Target, muconolactone delta-isomerase from the Terrabacteria group: MKDFVVTITTTIPDGTDPAEVDRRRAAEHERAKELAASGHLYRIWRPAGEKRSIGIWRGEDERDLRENVLGTLPLWPWMHAEIVELEAHPNDPVLNQW

Starting nanobody: QVQLQESGGGLVQAGGSLRLSCTASGRTSSVYIMGWFRQAPGKEREFVATVWLTVDLTDYADSVKGRFTISRDNAKNTVYLQMNSLKPEDTAVYYCAAFKGANILSASDVDYWGQGTQVTVSS

Backbone model:
Amino acid sequence: MKDFVVTITTTIPDGTDPAEVDRRRAAEHERAKELAASGHLYRIWRPAGEKRSIGIWRGEDERDLRENVLGTLPLWPWMHAEIVELEAHPNDPVLNQW
Amino acid sequence: QVQLQESGGGLVQAGGSLRLSCTASGRTSSVYIMGWFRQAPGKEREFVATVWLTVDLTDYADSVKGRFTISRDNAKNTVYLQMNSLKPEDTAVYYCAAFKGANILSASDVDYWGQGTQVTVSS
């Protein structure tokens, strides 16, 4: 699998019942756990003080990541994702055993 | 390829109940959501209900909330639609639907369709 930086902004439609949002967020949490267990979600953060997410995700290519990974998140219909494919950098501490 | 087989349709009196079943077979590992759409004569297929197969999330059309309940039996690759308090307006062909992704409220989002089963509610 290839590595991707994914930035996700979630926009909840106006008028959505708060209880419905909560149910979908709980389901999102459970689906994210499944995707972590399968090796597709590696790490995810929030930029400090912001509501969007930035994470390291894994898939076969960008299309596979959108359709078969991100597209299976309960909140996906409300999400916009920017995806950047990553490659190894020669100064990666892991590759250099620093 | 996923195949969907519906059963349980028929004729029922208004106020009555009916349970539909849909069994999935084939390459089902890519299917995360199953559900039901219906099509009355002269109308487009409309969303009825969906259930996620691995997480606890269901959705219903407003017209069926409180009367219909969708459920699943993952061991049998089967979903059920329990239809209570049926009305003549519920008369339609009911189609099982399967989804590979989370966009699930439009017929154009469906990845696999069943053949349909007729439900007729007499007044």
């Amino acid at each position: 699998m290839k590595d991707f930086v994914v930035t996700i902004t979630t926009t909840i439609p106006d008028g959505t019942d708060p209880a419905e949002v909560d149910r979908r967020r709980a389901a999102e949490h459970e689906r994210a756990k499944e995707l972590a267990a399968s090796g597709h979600l590696y790490r995810i953060w929030r930029p400090a003080g912001e509501k969007r997410s930035i994470g390291i995700w894994r898939g076969e290519d960008e299309r596979d990541l959108r359709e078969n990974v991100l597209g299976t998140l309960p909140l996906w219909p409300w999400m916009h994702a920017e995806i950047v494919e990553l490659e190894a950098h020669p100064n990666d501490p892991v590759l250099n055993q620093w | 390829q996923v195949q969907l087989q519906e059963s349980g349709g028929g004729l029922v009196q208004a106020g009555g109940s009916l349970r539909l079943s849909c069994t999935a077979s084939g390459r089902t590992s890519s299917v995360y959501i199953m559900g039901w759409f219906r099509q009355a004569p002269g109308k487009e297929r409309e969303f009825v209900a969906t259930v996620w197969l691995t997480v606890d999330l269901t959705d219903y059309a407003d017209s069926v909330k409180g009367r219909f309940t969708i459920s699943r039996d993952n061991a049998k690759n089967t979903v059920y639609l329990q239809m209570n308090s049926l009305k003549p307006e519920d008369t339609a062909v009911y189609y099982c639907a399967a989804f590979k992704g989370a966009n699930i409220l439009s017929a154009s989002d469906v990845d696999y369709w069943g053949q349909g089963t007729q439900v007729t509610v007499s007044s």

The site combines helical target residues, including Glu20, Arg23, Arg24, Ala27, Glu30, Arg31, Glu34, Glu67, Gly71 and Thr72, with a hydrophobic loop running from Leu73 to Trp78. The starting nanobody meets it mainly through CDR2, with Tyr32 of CDR1 and Ala102 of CDR3 alongside. Numbering is sequential along each chain and follows no antibody scheme. All structures and binding effects here are computed, not measured.

## Trial 1

Tyr32Leu + Asp56Tyr + Leu105Lys gives a predicted gain and becomes the running best. Leu32 keeps the tyrosine's contact with target Thr72 but not with Arg31. Position 56 still only grazes target Ala27, and position 105 has no steady partner. The nanobody's Ala102 shifts its packing from Pro77 to Thr72. No single mutation can take the credit.

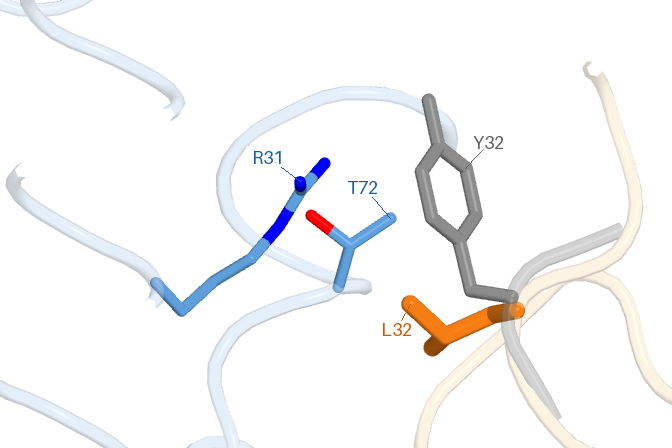
Tyr32Leu beside target Arg31 and Thr72, with the old side chain gray, the new one orange and target residues blue. Here and below, any dashes link polar atoms that lie close in one sampled model; the text goes by what most predictions agree on, which may be fewer bonds.

## Trial 2

With Leu57Gln, the modelled interface deteriorates sharply. The CDR2 leucine lies against target Ala27, Pro74 and Arg24, whereas the glutamine variant cannot be placed reliably. A polar amide probably suits this largely nonpolar patch poorly.

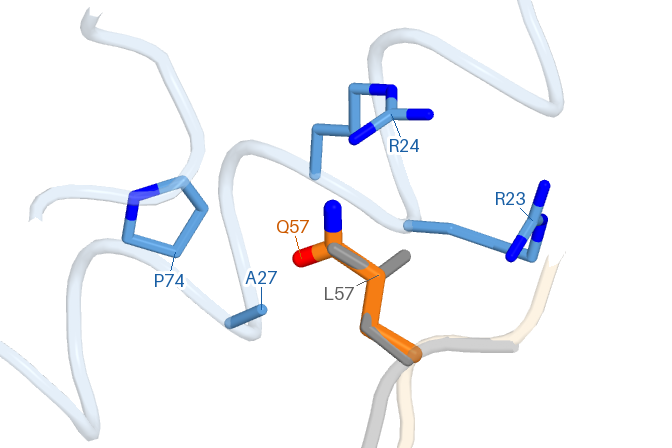
Leu57Gln, overlaid on the earlier pose, with target Arg23, Arg24, Ala27 and Pro74.

## Trial 3

Asn103Trp is expected to be a much weaker binder. The CDR3 asparagine only brushes target Trp76 and Pro77, and tryptophan leaves the binding position uncertain. Despite these hydrophobic neighbours, the loop may be unable to accommodate an indole.

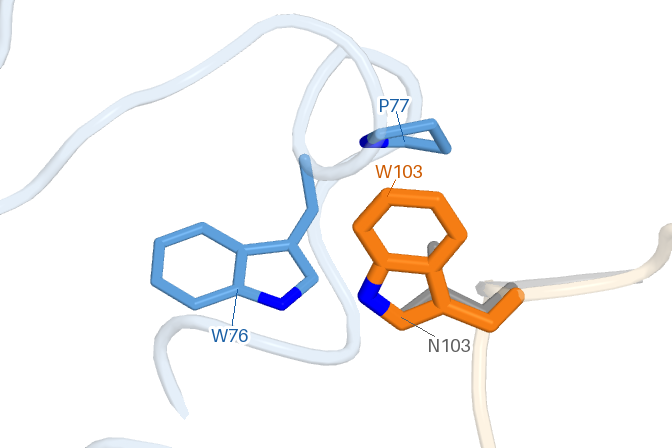
Asn103Trp next to target Trp76 and Pro77.

## Trial 4

Thr58Ser brings a large predicted loss. Thr58 in CDR2 hydrogen-bonds to target Arg23 through its backbone, which serine could also do, yet no dependable complex emerges. The contacts do not explain this; threonine's branched side chain may help hold the strand in shape.

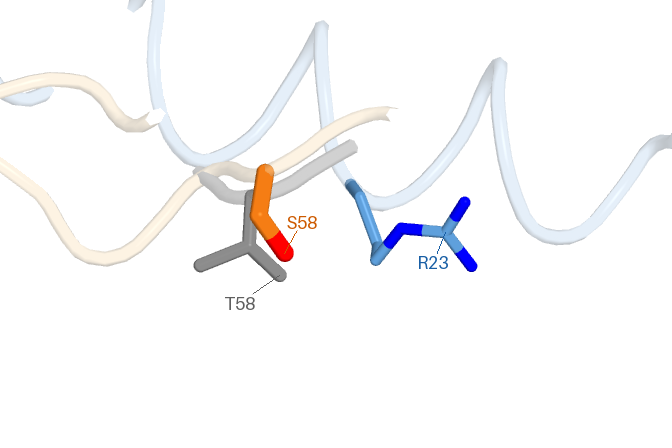
Thr58Ser with target Arg23.

## Trial 5

Leu57Ile + Thr58Arg + Asp59Tyr is predicted to diminish binding greatly. The mutations reshape the leucine that meets target Ala27 and Pro74, put a positive charge near target Arg23, and remove Asp59's salt bridges to Arg23 and Arg24. Any of these could account for the unresolved pose.

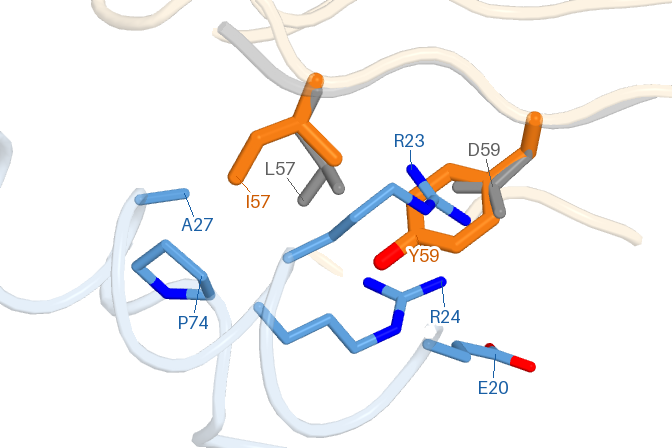
Asp59Tyr and Leu57Ile, overlaid on the earlier pose, with target Glu20, Arg23, Arg24, Ala27 and Pro74.

## Trial 6

After Leu32Phe + Val55Phe + Tyr56Asn, the modelled interaction gets far weaker. Rings replace Leu32 on target Thr72 and Val55 on target Glu30 and Arg31, while position 56 had only a glancing contact to lose. The variant finds no convincing placement. Crowding is plausible, but the three effects cannot be separated.

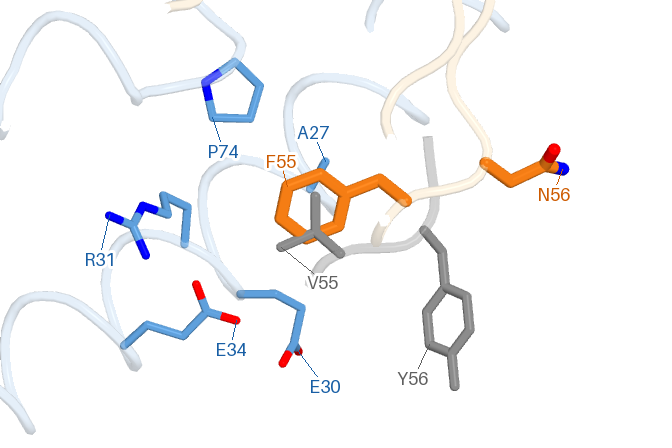
Val55Phe and Tyr56Asn near target Ala27, Glu30, Arg31 and Glu34.

## Trial 7

Ala102Leu produces a steep predicted loss. Ala102 in CDR3 forms a backbone-to-backbone hydrogen bond with target Gly71 and rests on Thr72; with leucine, the pose becomes uncertain. Such a close approach of two main chains probably leaves little room for a side chain.

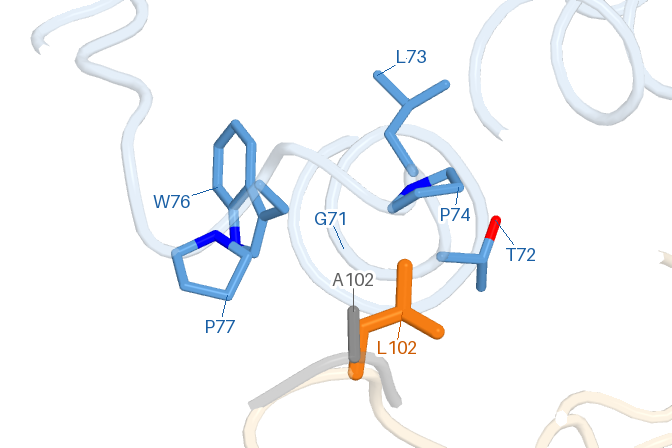
Ala102Leu, overlaid on the earlier pose, with target Gly71, Thr72, Pro74, Trp76 and Pro77.

## Trial 8

Leu57Phe is also expected to be a far weaker binder. Phenylalanine preserves hydrophobicity, but no trustworthy arrangement replaces the leucine's packing on target Arg24, Ala27 and Pro74. Together with the glutamine result, this suggests that shape matters here as well as polarity.

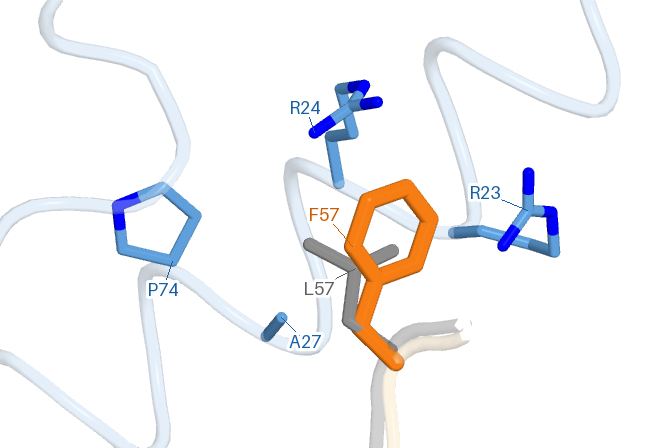
Leu57Phe, overlaid on the earlier pose, with target Arg23, Arg24, Ala27 and Pro74.

## Trial 9

Gly101Met is predicted to boost binding and joins the running best. Glycine hardly reaches target Gly71, whereas methionine extends from CDR3 across Glu67, Gly71 and Trp76. The nanobody's Ala102 moves from Thr72 back to Pro77, and its Thr54 loses a hydrogen bond to target Glu34. Covering unused surface with a flexible, nonpolar chain apparently outweighs that cost.

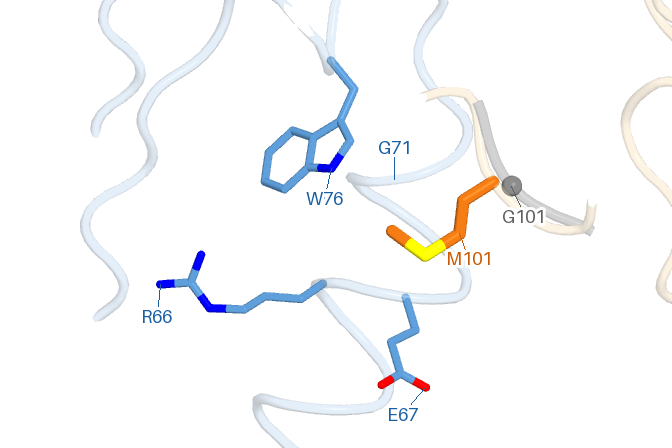
Gly101Met among target Arg66, Glu67, Gly71 and Trp76.

## Trial 10

The modelled interface deteriorates with Leu32Asn + Thr54Val + Asp59Leu. Asn32 still meets target Thr72, and position 54 remains marginal. Leu59 touches target Glu20, relieving a like-charge pairing but forfeiting the salt bridges to Arg23 and Arg24. The nanobody's Lys65 also ends up near Arg23, another positive charge. Poorer charge matching is a likely cause, though no variant isolates it.

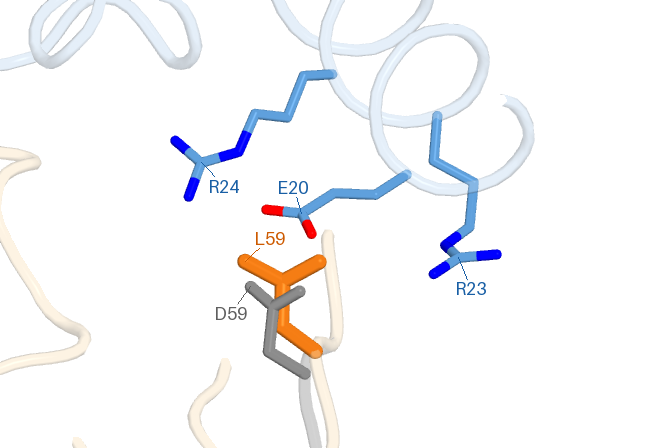
Asp59Leu facing target Glu20, Arg23 and Arg24.

## Trial 11

Ala102Trp makes the modelled interaction much weaker. Alanine bonds to the backbone of target Gly71 and sits against Pro77, but the tryptophan variant has no reliable pose. As with leucine, the side chain seems too large for the space.

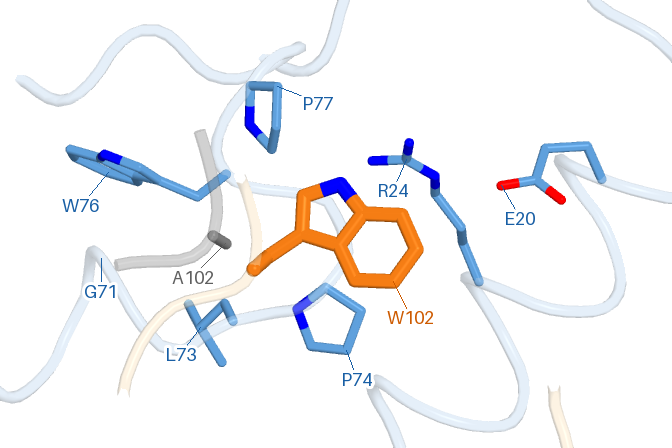
Ala102Trp with target Gly71, Leu73, Pro74, Trp76 and Pro77.

## Trial 12

For Leu57Val, the predicted loss is large. Leucine in the running best spans target Arg23, Arg24, Ala27 and Pro74, and shortening it leaves the complex poorly defined. Since smaller, larger and polar replacements all fare badly, the patch appears to need leucine's particular reach and shape.

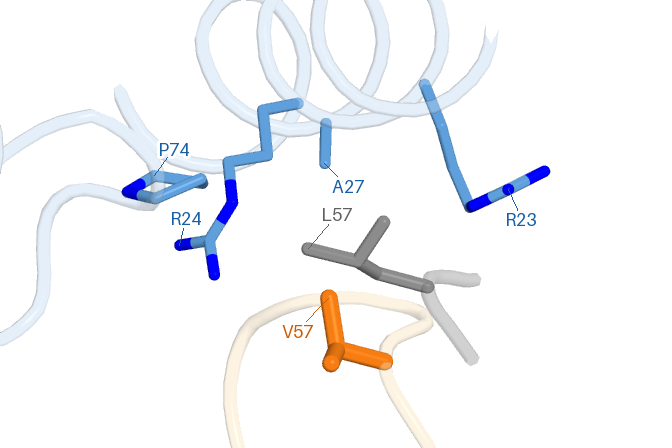
Leu57Val with target Arg23, Arg24, Ala27 and Pro74.

## Trial 13

Leu32Ile + Thr54Ser + Asp59Pro is predicted to diminish binding severely. Two mutations are conservative, at the contact with target Thr72 and beside target Arg31 and Glu34. Proline removes the salt bridges to the target's Arg23 and Arg24 and may distort the strand. It is the likeliest, though unproven, reason that no clear pose remains.

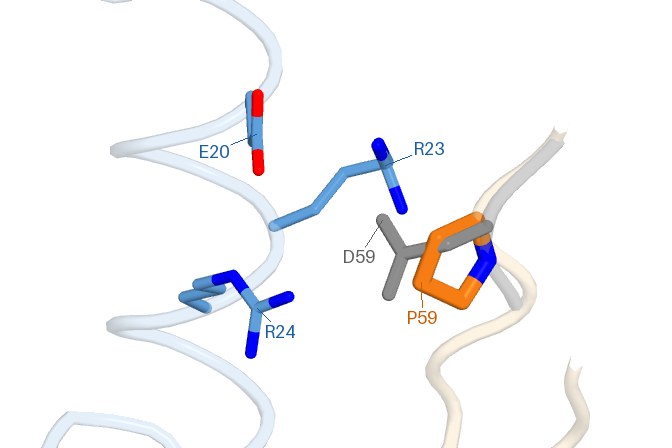
Asp59Pro, overlaid on the earlier pose, with target Glu20, Arg23 and Arg24.

## Trial 14

Asp109Lys yields a large predicted gain and is carried into the running best. Neither residue at this CDR3 position makes steady contact with the target, but the nanobody's Ile104 now packs against target Arg24. The charge reversal may reposition CDR3 or better suit the target's overall negative charge. The contacts alone do not explain the size of the effect.

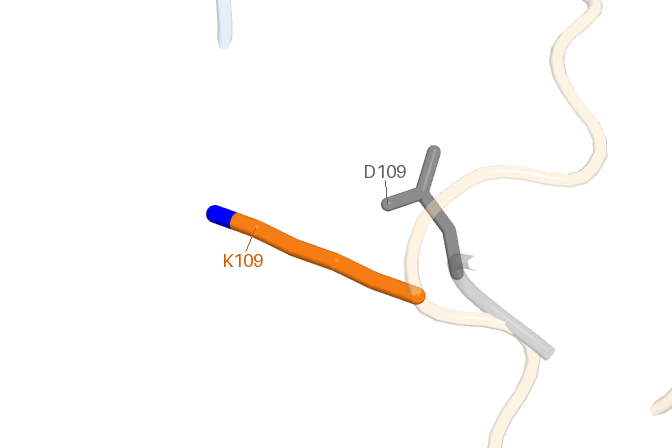
Asp109Lys, with no target residue close enough to be drawn.

## Trial 15

Leu32Pro is expected to be a weaker binder. Proline still touches target Thr72, and the nanobody's Met101 picks up Trp76, but its Ile104 leaves target Arg24. A more constrained CDR1 backbone may disturb the neighbouring CDR3.

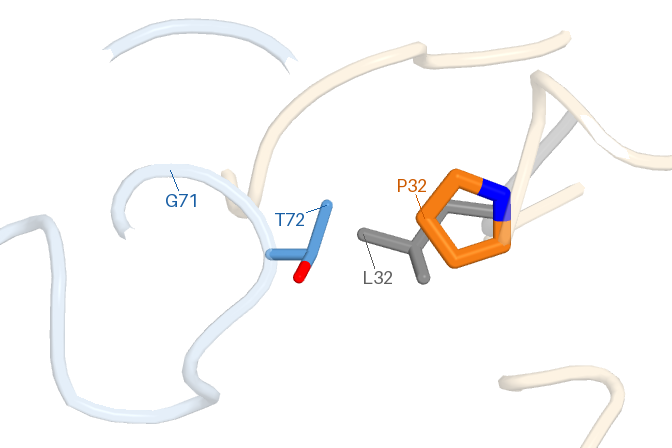
Leu32Pro beside target Gly71 and Thr72.

## Trial 16

With Ile104Lys, the modelled interaction gets weaker. The CDR3 isoleucine packs against target Arg24, Pro77 and Trp78, and lysine retains only Pro77. A branched hydrophobic group probably fits these rings better, and a positive charge is a poor neighbour for arginine.

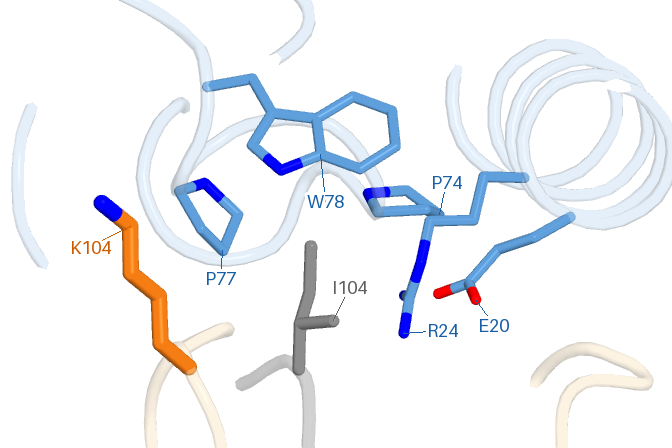
Ile104Lys with target Arg24, Pro77 and Trp78.

## Trial 17

Lys105Pro results in a predicted loss. Lys105, which had no steady partner when introduced, forms a salt bridge with target Glu20 in the running best, and proline removes it. The nanobody's Ile104 also loses target Arg24 and Trp78, and its Leu57 loses Pro74, although Met101 gains Trp76. Both the missing charge and an altered loop shape may contribute.

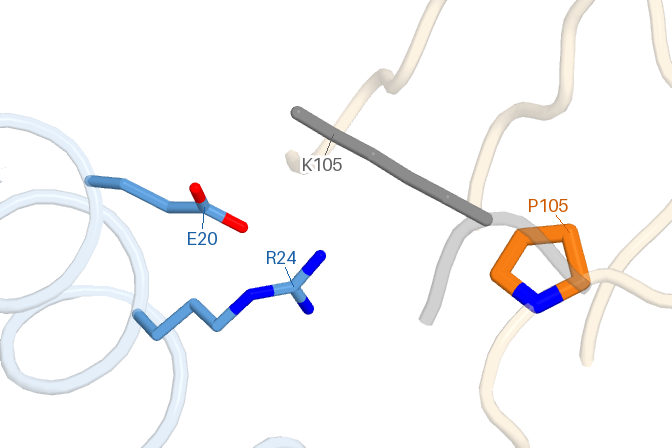
Lys105Pro near target Glu20 and Arg24.

## Trial 18

The modelled interface deteriorates markedly with Val55Tyr. Valine rests on target Glu30 and Arg31; tyrosine adds Ala27, Pro74 and Glu34, with a hydrogen bond to the last, and the nanobody's Met101 gains Trp76. However, its Trp52 loses target Thr72, and Thr58 and Asp59 both lose their bonds to target Arg23. The ring seems to win local contacts by displacing the rest of CDR2.

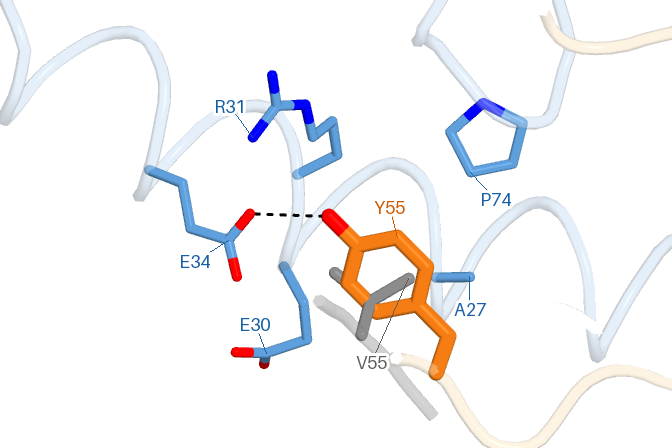
Val55Tyr with target Ala27, Glu30, Arg31, Glu34 and Pro74.

## Trial 19

Met101Phe is predicted to diminish binding substantially. Methionine lies along target Glu67 and Gly71, while phenylalanine keeps only Glu67. Glycine also fares worse than methionine here, so this surface seems to favor a long chain that can bend to follow it.

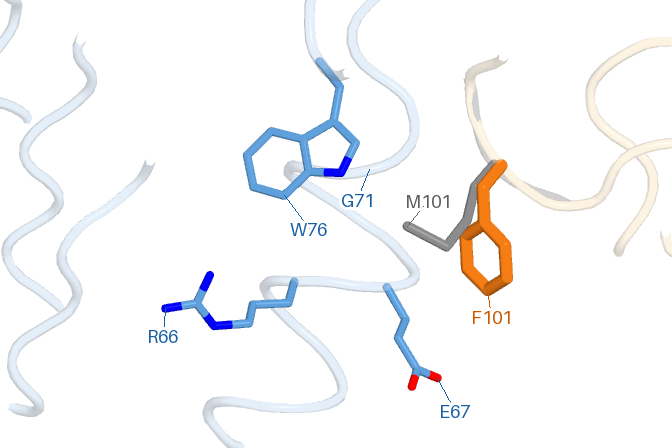
Met101Phe among target Arg66, Glu67, Gly71 and Trp76.

## The resulting design

The best design comes from trial 14 and carries Tyr32Leu + Asp56Tyr + Gly101Met + Leu105Lys + Asp109Lys. It has a confidently modelled interface and is expected to be a much stronger binder than the starting nanobody.

Final sequence: QVQLQESGGGLVQAGGSLRLSCTASGRTSSVLIMGWFRQAPGKEREFVATVWLTVYLTDYADSVKGRFTISRDNAKNTVYLQMNSLKPEDTAVYYCAAFKMANIKSASKVDYWGQGTQVTVSS

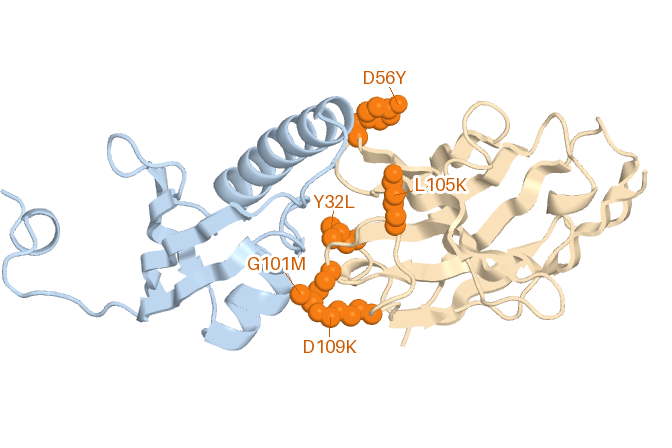
The final complex, with the target pale blue, the nanobody pale orange and side chains that differ from the start as orange spheres.

## What this target wants

The predictions favor a closely fitted CDR2. The nanobody's Leu57 covers target Arg23, Ala27 and Pro74 and tolerates none of the replacements tried. Compact Val55 suits target Glu30 and Arg31, Thr58 holds a backbone bond to target Arg23, and acidic Asp59 pairs with Arg23 and Arg24. Trp52 on target Thr72 and Pro74, Leu32 on Thr72, and Thr54, again hydrogen-bonded to Glu34 in the final model, complete this side.

In CDR3, the models prefer flexible, nonpolar Met101 on target Glu67 and Gly71, small Ala102 against the Gly71 backbone, and hydrophobic Ile104 on target Arg24, Pro77 and Trp78. Lys105 answers target Glu20, and lysine is favored over aspartate at 109 despite making no steady contact.

The predictions argue against large rings at nanobody positions 55, 57 and 101 to 103, proline at 32 or 105, serine at 58, lysine at 104 and, less certainly, removing the acid at 59. Extra contacts appear useful only when the established ones largely stay in place.